A phenylalanine on a loop of the target lay amid several side chains of the starting binder, a 79-residue helical miniprotein. The target was a peptidase S24/S26A/S26B/S26C domain-containing protein from Aquificota. All structures and binding outcomes here were predicted by computer, not measured.

Target sequence: MQQSQQEKPAEILKIFLKAYQITEDKGKIKPIEDIETPLILVENIENFKENCFWVNIKNLWILIAKVPPVVLTKGDFILFREKNKWGMFKYLGEEKEEFILTDAKEKRKTKVKKDIIFSLSLFGKILRVQNKV

Starting binder: SKAEKEFNKANKKFRKELSKEIKNMTVEEVQKLFSDPKFQKKQEKKLKKLLKGKYSDKEVKKQTLINMWIVFSDKVLDN

The two are predicted to dock like this:
């Protein structure tokens, strides 16, 4: 009887999310075609169609939620641009009106002033990283 | 739920109106405007009114920043 449900997984709703490509050398952002995305990847986020999007950097596809720093939790990963280069950073919390970030390997800490909440250098919370969409 | 649907509707209206207000502004102009505490307070009052006073000031402040962030992110990504 498990077989009757095999066809149902093909019915899993898919939505199209906006997608962007970031160039390696200057961190420029350009729109690309929307990407068909299974709901299971985003079902934990309300209004995900308006709040989530894909970013391609090199061979990585990164699913991002538009979440401002004020709602980040320690341990969340964010996509952040430092010196015209985008990278994945781990949020470590706040200290003296600054956001404390570390690189993905936790080798170097950096501090970002909180008064840049609406900054061109912050995109949002990383939900998923994968090599193919 | 009925309350959840009303909440979502008010937030969508808020974001639509805000997007219209900044339509002709550059990203840099929007960044400066959204970072202004007086403007943020104005948006909080607007959202509180759209939510018909059903939420605490703390909840409205948090949701206002979320909505503004979404609008700002769309502006950045579309330019």
């Amino acid at each position: 009887m498990q077989q009757s449900q095999q066809e149902k997984p093909a019915e899993i709703l898919k939505i199209f999310l906006k997608a962007y490509q970031i160039t390696e050398d200057k961190g420029k952002i350009k729109p690309i075609e929307d990407i068909e995305t299974p709901l299971i990847l985003v079902e934990n986020i309300e209004n995900f169609k308006e709040n989530c999007f894909w970013v391609n950097i090199k061979n990585l596809w990164i699913l991002i939620a538009k979440v401002p720093p004020v709602v980040l939790t320690k341990g969340d990963f964010i996509l952040f641009r430092e010196k015209n280069k985008w990278g994945m950073f781990k949020y470590l919390g706040e200290e003296k009106e600054e956001f404390i970030l570390t690189d993905a390997k936790e080798k170097r800490k950096t501090k970002v002033k909180k008064d840049i909440i609406f900054s061109l250098s912050l995109f949002g919370k990383i939900l998923r990283v994968q090599n193919k969409v | 739920s009925k309350a959840e649907k009303e909440f979502n509707k008010a937030n969508k209206k808020f974001r639509k109106e805000l997007s219209k207000e900044i339509k002709n502004m550059t990203v840099e102009e929007v960044q400066k405007l959204f970072s202004d505490p007086k403007f943020q307070k104005k948006q909080e009052k607007k959202l509180k009114k759209l939510l018909k006073g059903k939420y605490s000031d703390k909840e409205v402040k948090k949701q206002t920043l979320i909505n503004m962030w979404i609008v700002f992110s769309d502006k950045v990504l579309d330019n």

That phenylalanine, Phe118, met binder helices 2 and 4. Helix 4 also lay against the target's loop from Lys66 to Val71 and reached its strand residues Tyr20, Phe53 and Phe123. Each variant was compared with the baseline, the best design up to that point.

## Variant 1: D74G+L77V

D74G+L77V was predicted to destabilize the complex. In binder helix 4, Asp74 had formed a salt bridge with target Lys66, and Leu77 had rested on target Tyr20, Phe53 and Phe123. No reliable pose emerged. Lost charge, glycine's flexibility or valine's shorter reach could each have contributed.

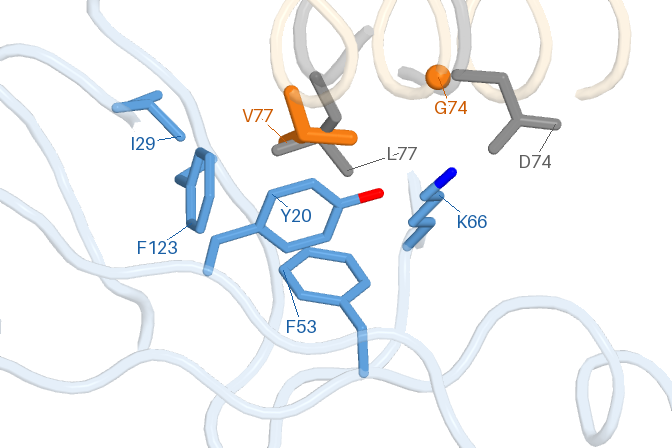
L77V and D74G near target Tyr20, Phe53, Lys66 and Phe123, with old side chains gray, new ones orange and target residues blue. Each close-up shows one of several predicted models, with close polar atoms joined by dashes; some don't hold up in repeat predictions, and the text doesn't count them.

## Variant 2: S35N

Following S35N, predicted binding improved. Ser35, in binder helix 2, had only grazed target Phe118. Asparagine packed against it and hydrogen-bonded to its backbone, probably because the longer side chain could span the gap. Binder Trp69 also gained a hydrogen bond to the backbone of target Val67. S35N entered the baseline.

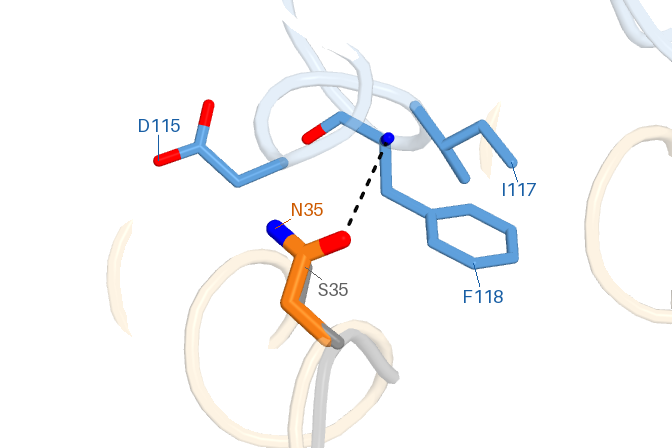
S35N with target Asp115, Ile117 and Phe118.

## Variant 3: W69G+F72L

Introducing W69G+F72L lowered predicted binding. Binder Trp69 had covered target Lys66 through Pro69, Ile117, Phe118 and Leu122. Glycine, lacking a side chain, merely brushed Pro68 and Phe118. One helical turn along, Leu72 kept phenylalanine's contact with target Phe118 but lost Ser119.

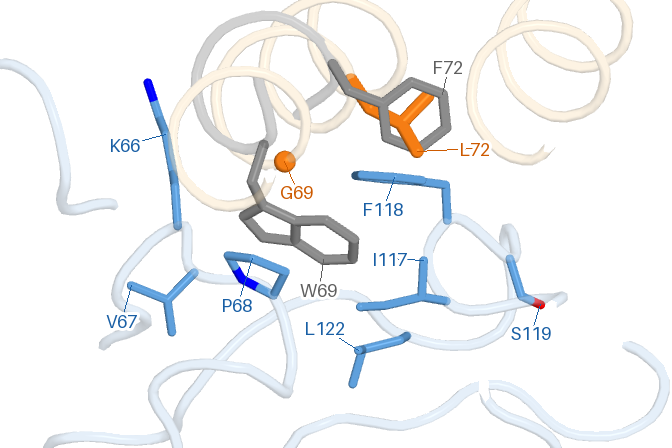
W69G and F72L with target Lys66, Pro68, Phe118 and Ser119.

## Variant 4: F72L

F72L alone left the modelled complex about as stable as the baseline. Leucine again held target Phe118 without Ser119, while binder Asn35 gained a hydrogen bond to Ser119, perhaps compensating. This pointed to W69G as the likelier cost in variant 3. The baseline kept Phe72.

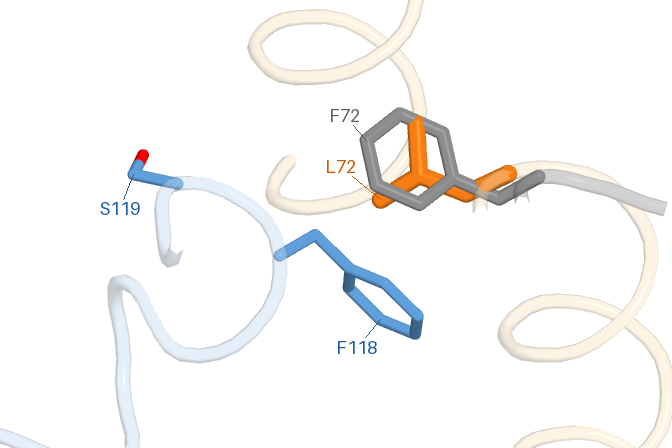
F72L with target Phe118 and Ser119.

## Variant 5: N35D+L77F

Following N35D+L77F, predicted binding was far worse. The model could not place the binder with confidence. Aspartate lacks the amide hydrogens with which Asn35 presumably bonded to the backbone of target Phe118, and phenylalanine may have crowded the aromatic patch that held Leu77.

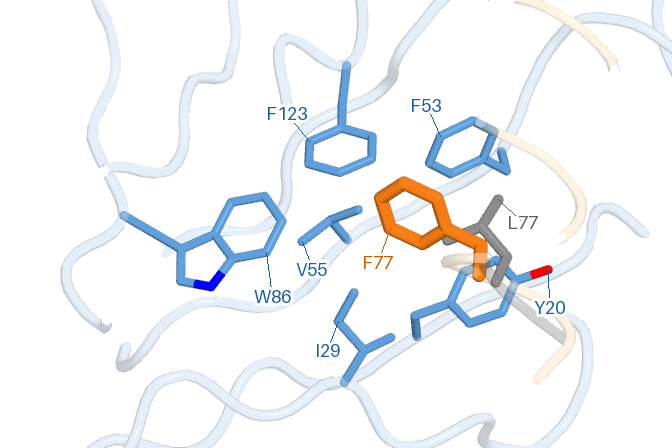
L77F with target Tyr20, Phe53, Trp86 and Phe123.

## Variant 6: W69F+S73Q

Introducing W69F+S73Q raised predicted binding greatly. Binder Phe69 gave up tryptophan's hydrogen bond and its contacts with target Pro69 and Phe118, but retained the other packing and added Gly124. Binder Ser73 had packed only on target Lys66; glutamine also reached Phe123 and hydrogen-bonded to the backbone of Leu122. The smaller ring may have made room for the longer amide, though their contributions were not separated. Both joined the baseline.

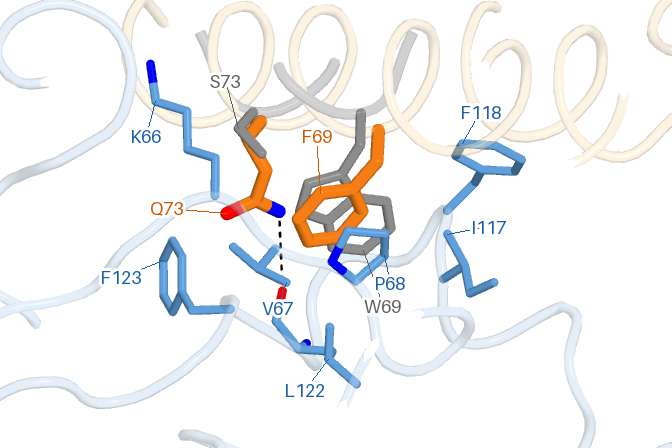
W69F and S73Q with target Lys66, Pro68, Leu122 and Phe123.

## Variant 7: I66R+F69H

I66R+F69H strongly destabilized the predicted complex. Binder Ile66 had packed on target Pro68 and Val71, which arginine scarcely reached. His69 hydrogen-bonded to the backbone of target Val67 but lost Lys66, Ile117, Leu122 and Gly124. Polar side chains seemed poor partners for this largely nonpolar surface.

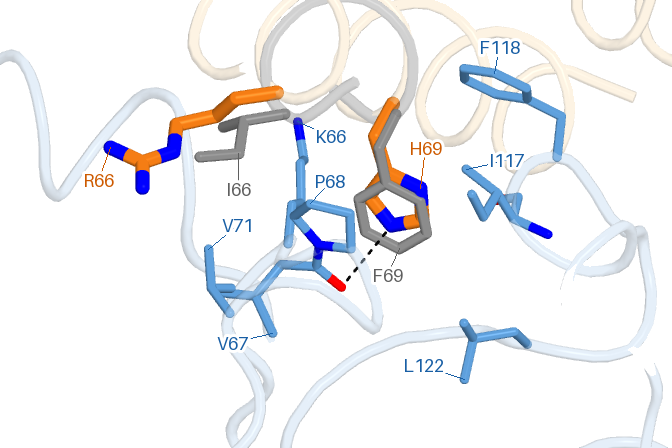
F69H and I66R with target Val67, Pro68, Val71 and Ile117.

## Variant 8: F69V+V76L

Following F69V+V76L, the target was expected to be bound much less well. No dependable pose was found. Valine was plausibly too small to replace binder Phe69 between target Pro68 and Ile117, while leucine added bulk where binder Val76 had met target Leu120.

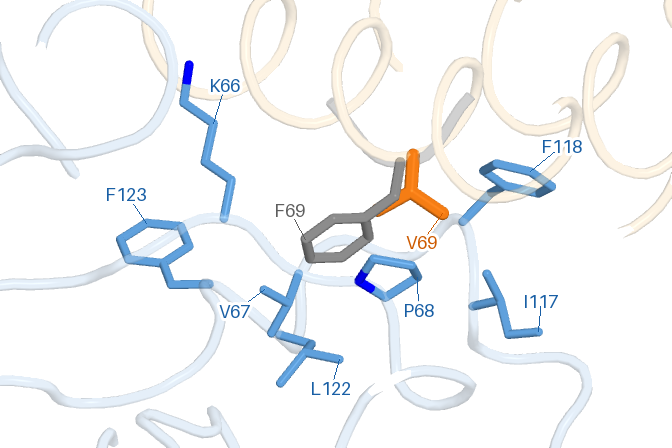
F69V with target Val67, Pro68, Ile117 and Leu122.

## Variant 9: V27M+F72E

Introducing V27M+F72E sharply lowered predicted binding. Val27, in binder helix 2, had touched target Leu120, and binder Phe72 had covered target Phe118 and Ser119. The new pose was uncertain. Burying glutamate's charge against an aromatic ring would be costly, although methionine's extra length could also have mattered.

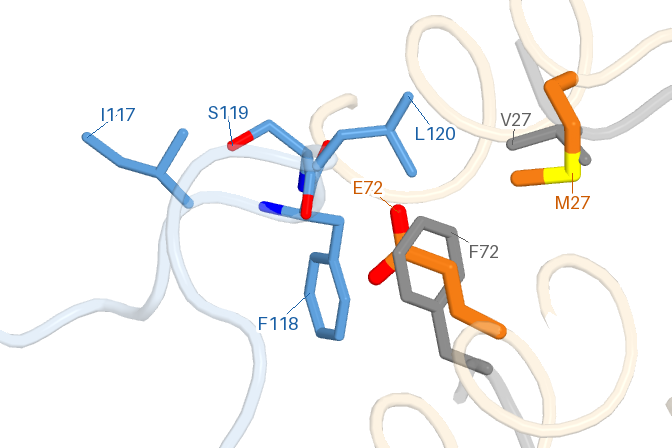
F72E and V27M with target Phe118, Ser119 and Leu120.

## Variant 10: M68F+L77H

M68F+L77H left the modelled complex far less stable. There was no trustworthy pose to inspect. A rigid ring replaced the binder's flexible Met68 beside target Phe118, and polar histidine replaced Leu77 against the target's aromatic patch. Either might have fitted poorly.

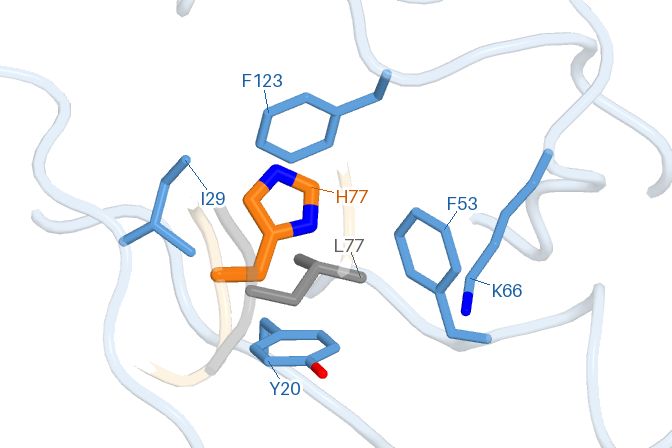
L77H with target Tyr20, Phe53 and Phe123.

## Variant 11: Q31F+F34Y

Following Q31F+F34Y, predicted binding fell steeply. Both original helix 2 residues had packed on target Phe118, with Gln31 also bonding to its backbone. Phe31 instead lay on target Ser119 and Leu120, and Tyr34 just skimmed Pro68. Binder Asn35 lost Phe118 too, and binder Lys12 lost a salt bridge with target Glu50. A new hydrogen bond from binder Gln73 to the backbone of target Phe123 apparently could not compensate.

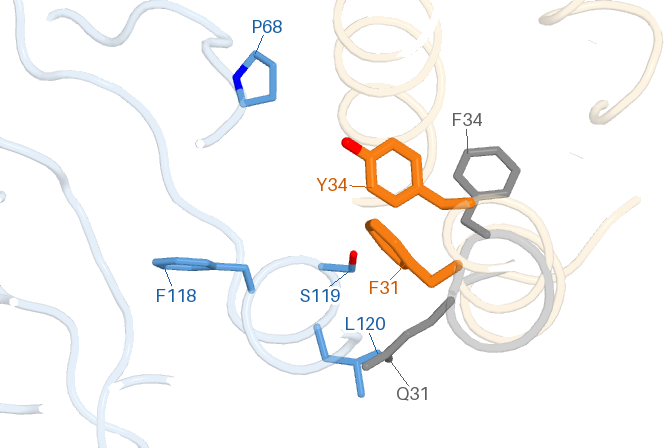
Q31F and F34Y with target Pro68, Phe118, Ser119 and Leu120.

## Variant 12: F72L+L77F

Introducing F72L+L77F greatly reduced predicted binding. The binder had no well-defined pose. It had traded a ring for leucine at target Phe118, and leucine for a ring at target Tyr20, Phe53 and Phe123. Crowding at position 77 was conceivable, but F72L had not been tried alone on this baseline.

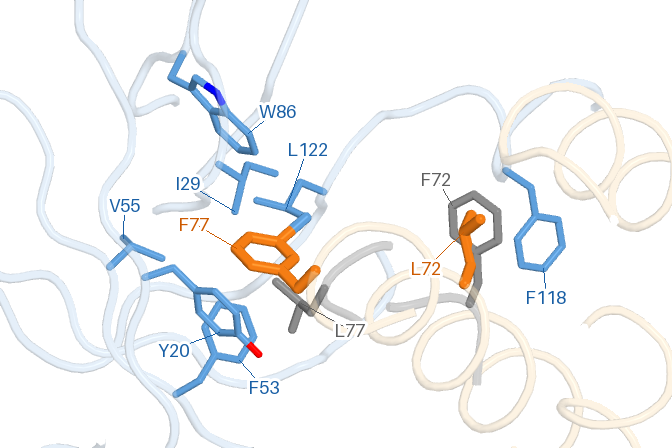
L77F and F72L with target Tyr20, Phe53, Trp86 and Phe118.

## Variant 13: L65V+I66V

L65V+I66V was computed to stabilize the complex. In binder helix 4, Val65 kept leucine's contact with target Val70 and exchanged Phe118 for Ile117. Val66 retained target Pro68 and Val71. Smaller nonpolar side chains may have let the helix settle more snugly, though the contacts did not clearly explain the gain. Both were carried forward.

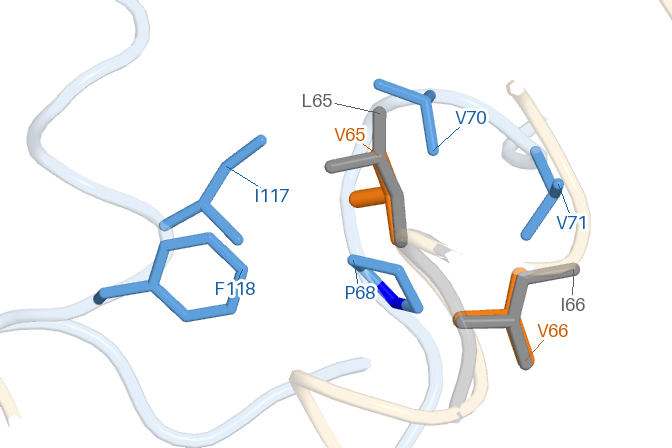
L65V and I66V with target Pro68, Val70, Val71 and Ile117.

## Variant 14: F72L

Following F72L on this newer baseline, predicted binding was much worse. Leucine again kept target Phe118 and lost Ser119. This time, binder Gln31 stopped packing on Phe118, and binder Asn35 lost both target Asp115 and its bond to the Phe118 backbone. A change tolerated in variant 4 was now costly, perhaps because the revised interface relied on the ring to position helix 2.

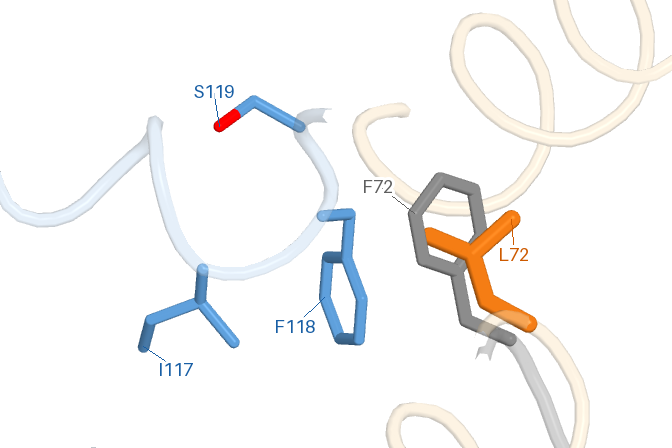
F72L with target Ile117, Phe118 and Ser119.

## Variant 15: F69G+Q73I

Introducing F69G+Q73I cut predicted binding substantially. The binder adopted a different pose, with Gly69 faintly touching target Leu60 and Val129, and Ile73 lying on target Leu60, Ile62 and Met88. Removing both the ring at target Pro68 and the hydrogen bond to target Leu122 probably left too little to hold the original arrangement.

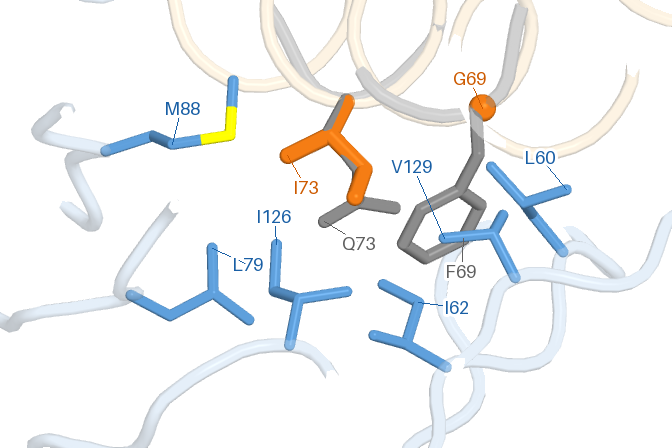
Q73I and F69G, with the old binder laid onto the new pose, near target Leu60, Ile62, Met88 and Val129.

## Variant 16: Q40R+F72I

Q40R+F72I markedly destabilized the modelled complex. Arg40, in binder helix 3, packed on target Phe118, which glutamine had hardly reached. Ile72 kept Phe118 but lost Ser119. Binder Asn35 shifted from target Asp115 to Ile116 and Ser119, while binder Val65 and Val66 lost target Ile117 and Val71, respectively. Losing the ring may again have unsettled neighboring contacts, but arginine could have shared the blame.

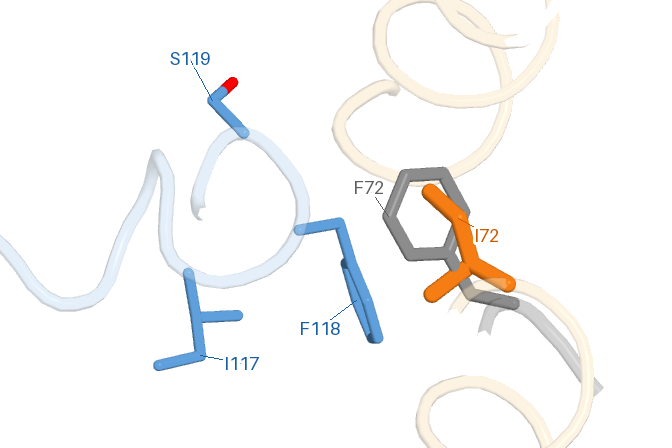
F72I with target Ile117, Phe118 and Ser119.

## Variant 17: F69L+F72Y

Following F69L+F72Y, the target was predicted to be bound far more weakly. No convincing pose remained. Leucine lacked the flat face that binder Phe69 had offered target Pro68 and Ile117, and tyrosine added a hydroxyl that may have had no room near target Phe118 and Ser119.

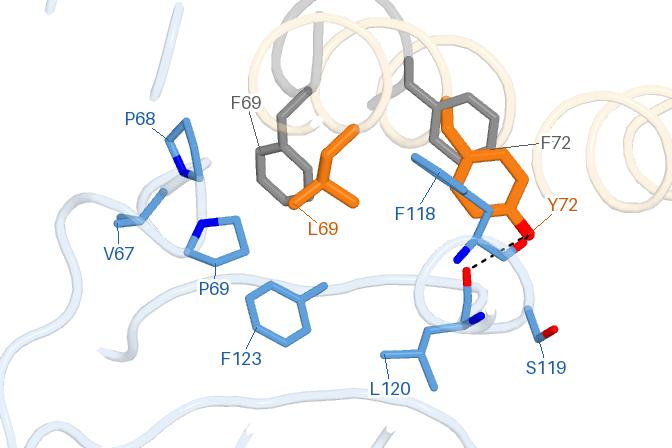
F69L and F72Y with target Val67, Pro68, Phe118 and Ser119.

## What the predictions favored

The best design was variant 13, carrying S35N+L65V+I66V+W69F+S73Q. It had a confidently modelled interface and far better predicted binding than the start.

Final binder: SKAEKEFNKANKKFRKELSKEIKNMTVEEVQKLFNDPKFQKKQEKKLKKLLKGKYSDKEVKKQTVVNMFIVFQDKVLDN

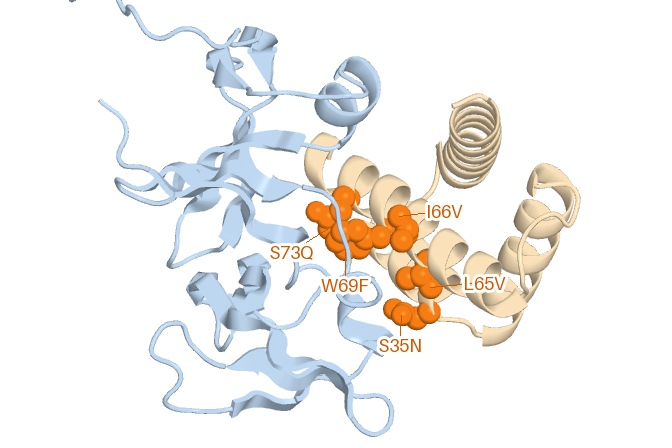
The final complex, with the target pale blue, the binder pale orange and side chains that differ from the start as orange spheres.

The predictions favored nonpolar packing around target Phe118, supplied by binder Phe34, Met68 and Phe72. They also favored neutral amides long enough to reach the target's backbone: Gln31 and Asn35 at Phe118, and Gln73 at Leu122.

Along binder helix 4, the preferred pattern was valines at 65 and 66 against the target's loop around Pro68, phenylalanine at 69 between Pro68 and Ile117, and leucine at 77 on Tyr20, Phe53 and Phe123. Salt bridges from binder Asp74 to target Lys66 and binder Lys12 to target Glu50 completed the interface, though neither was tested alone.

The predictions argued against small or polar residues at binder position 69, charges facing nonpolar patches, and replacing Leu77, although this evidence came from paired changes. The clearest single warning concerned binder Phe72, whose ring seemed dispensable early on but was strongly favored in the final interface.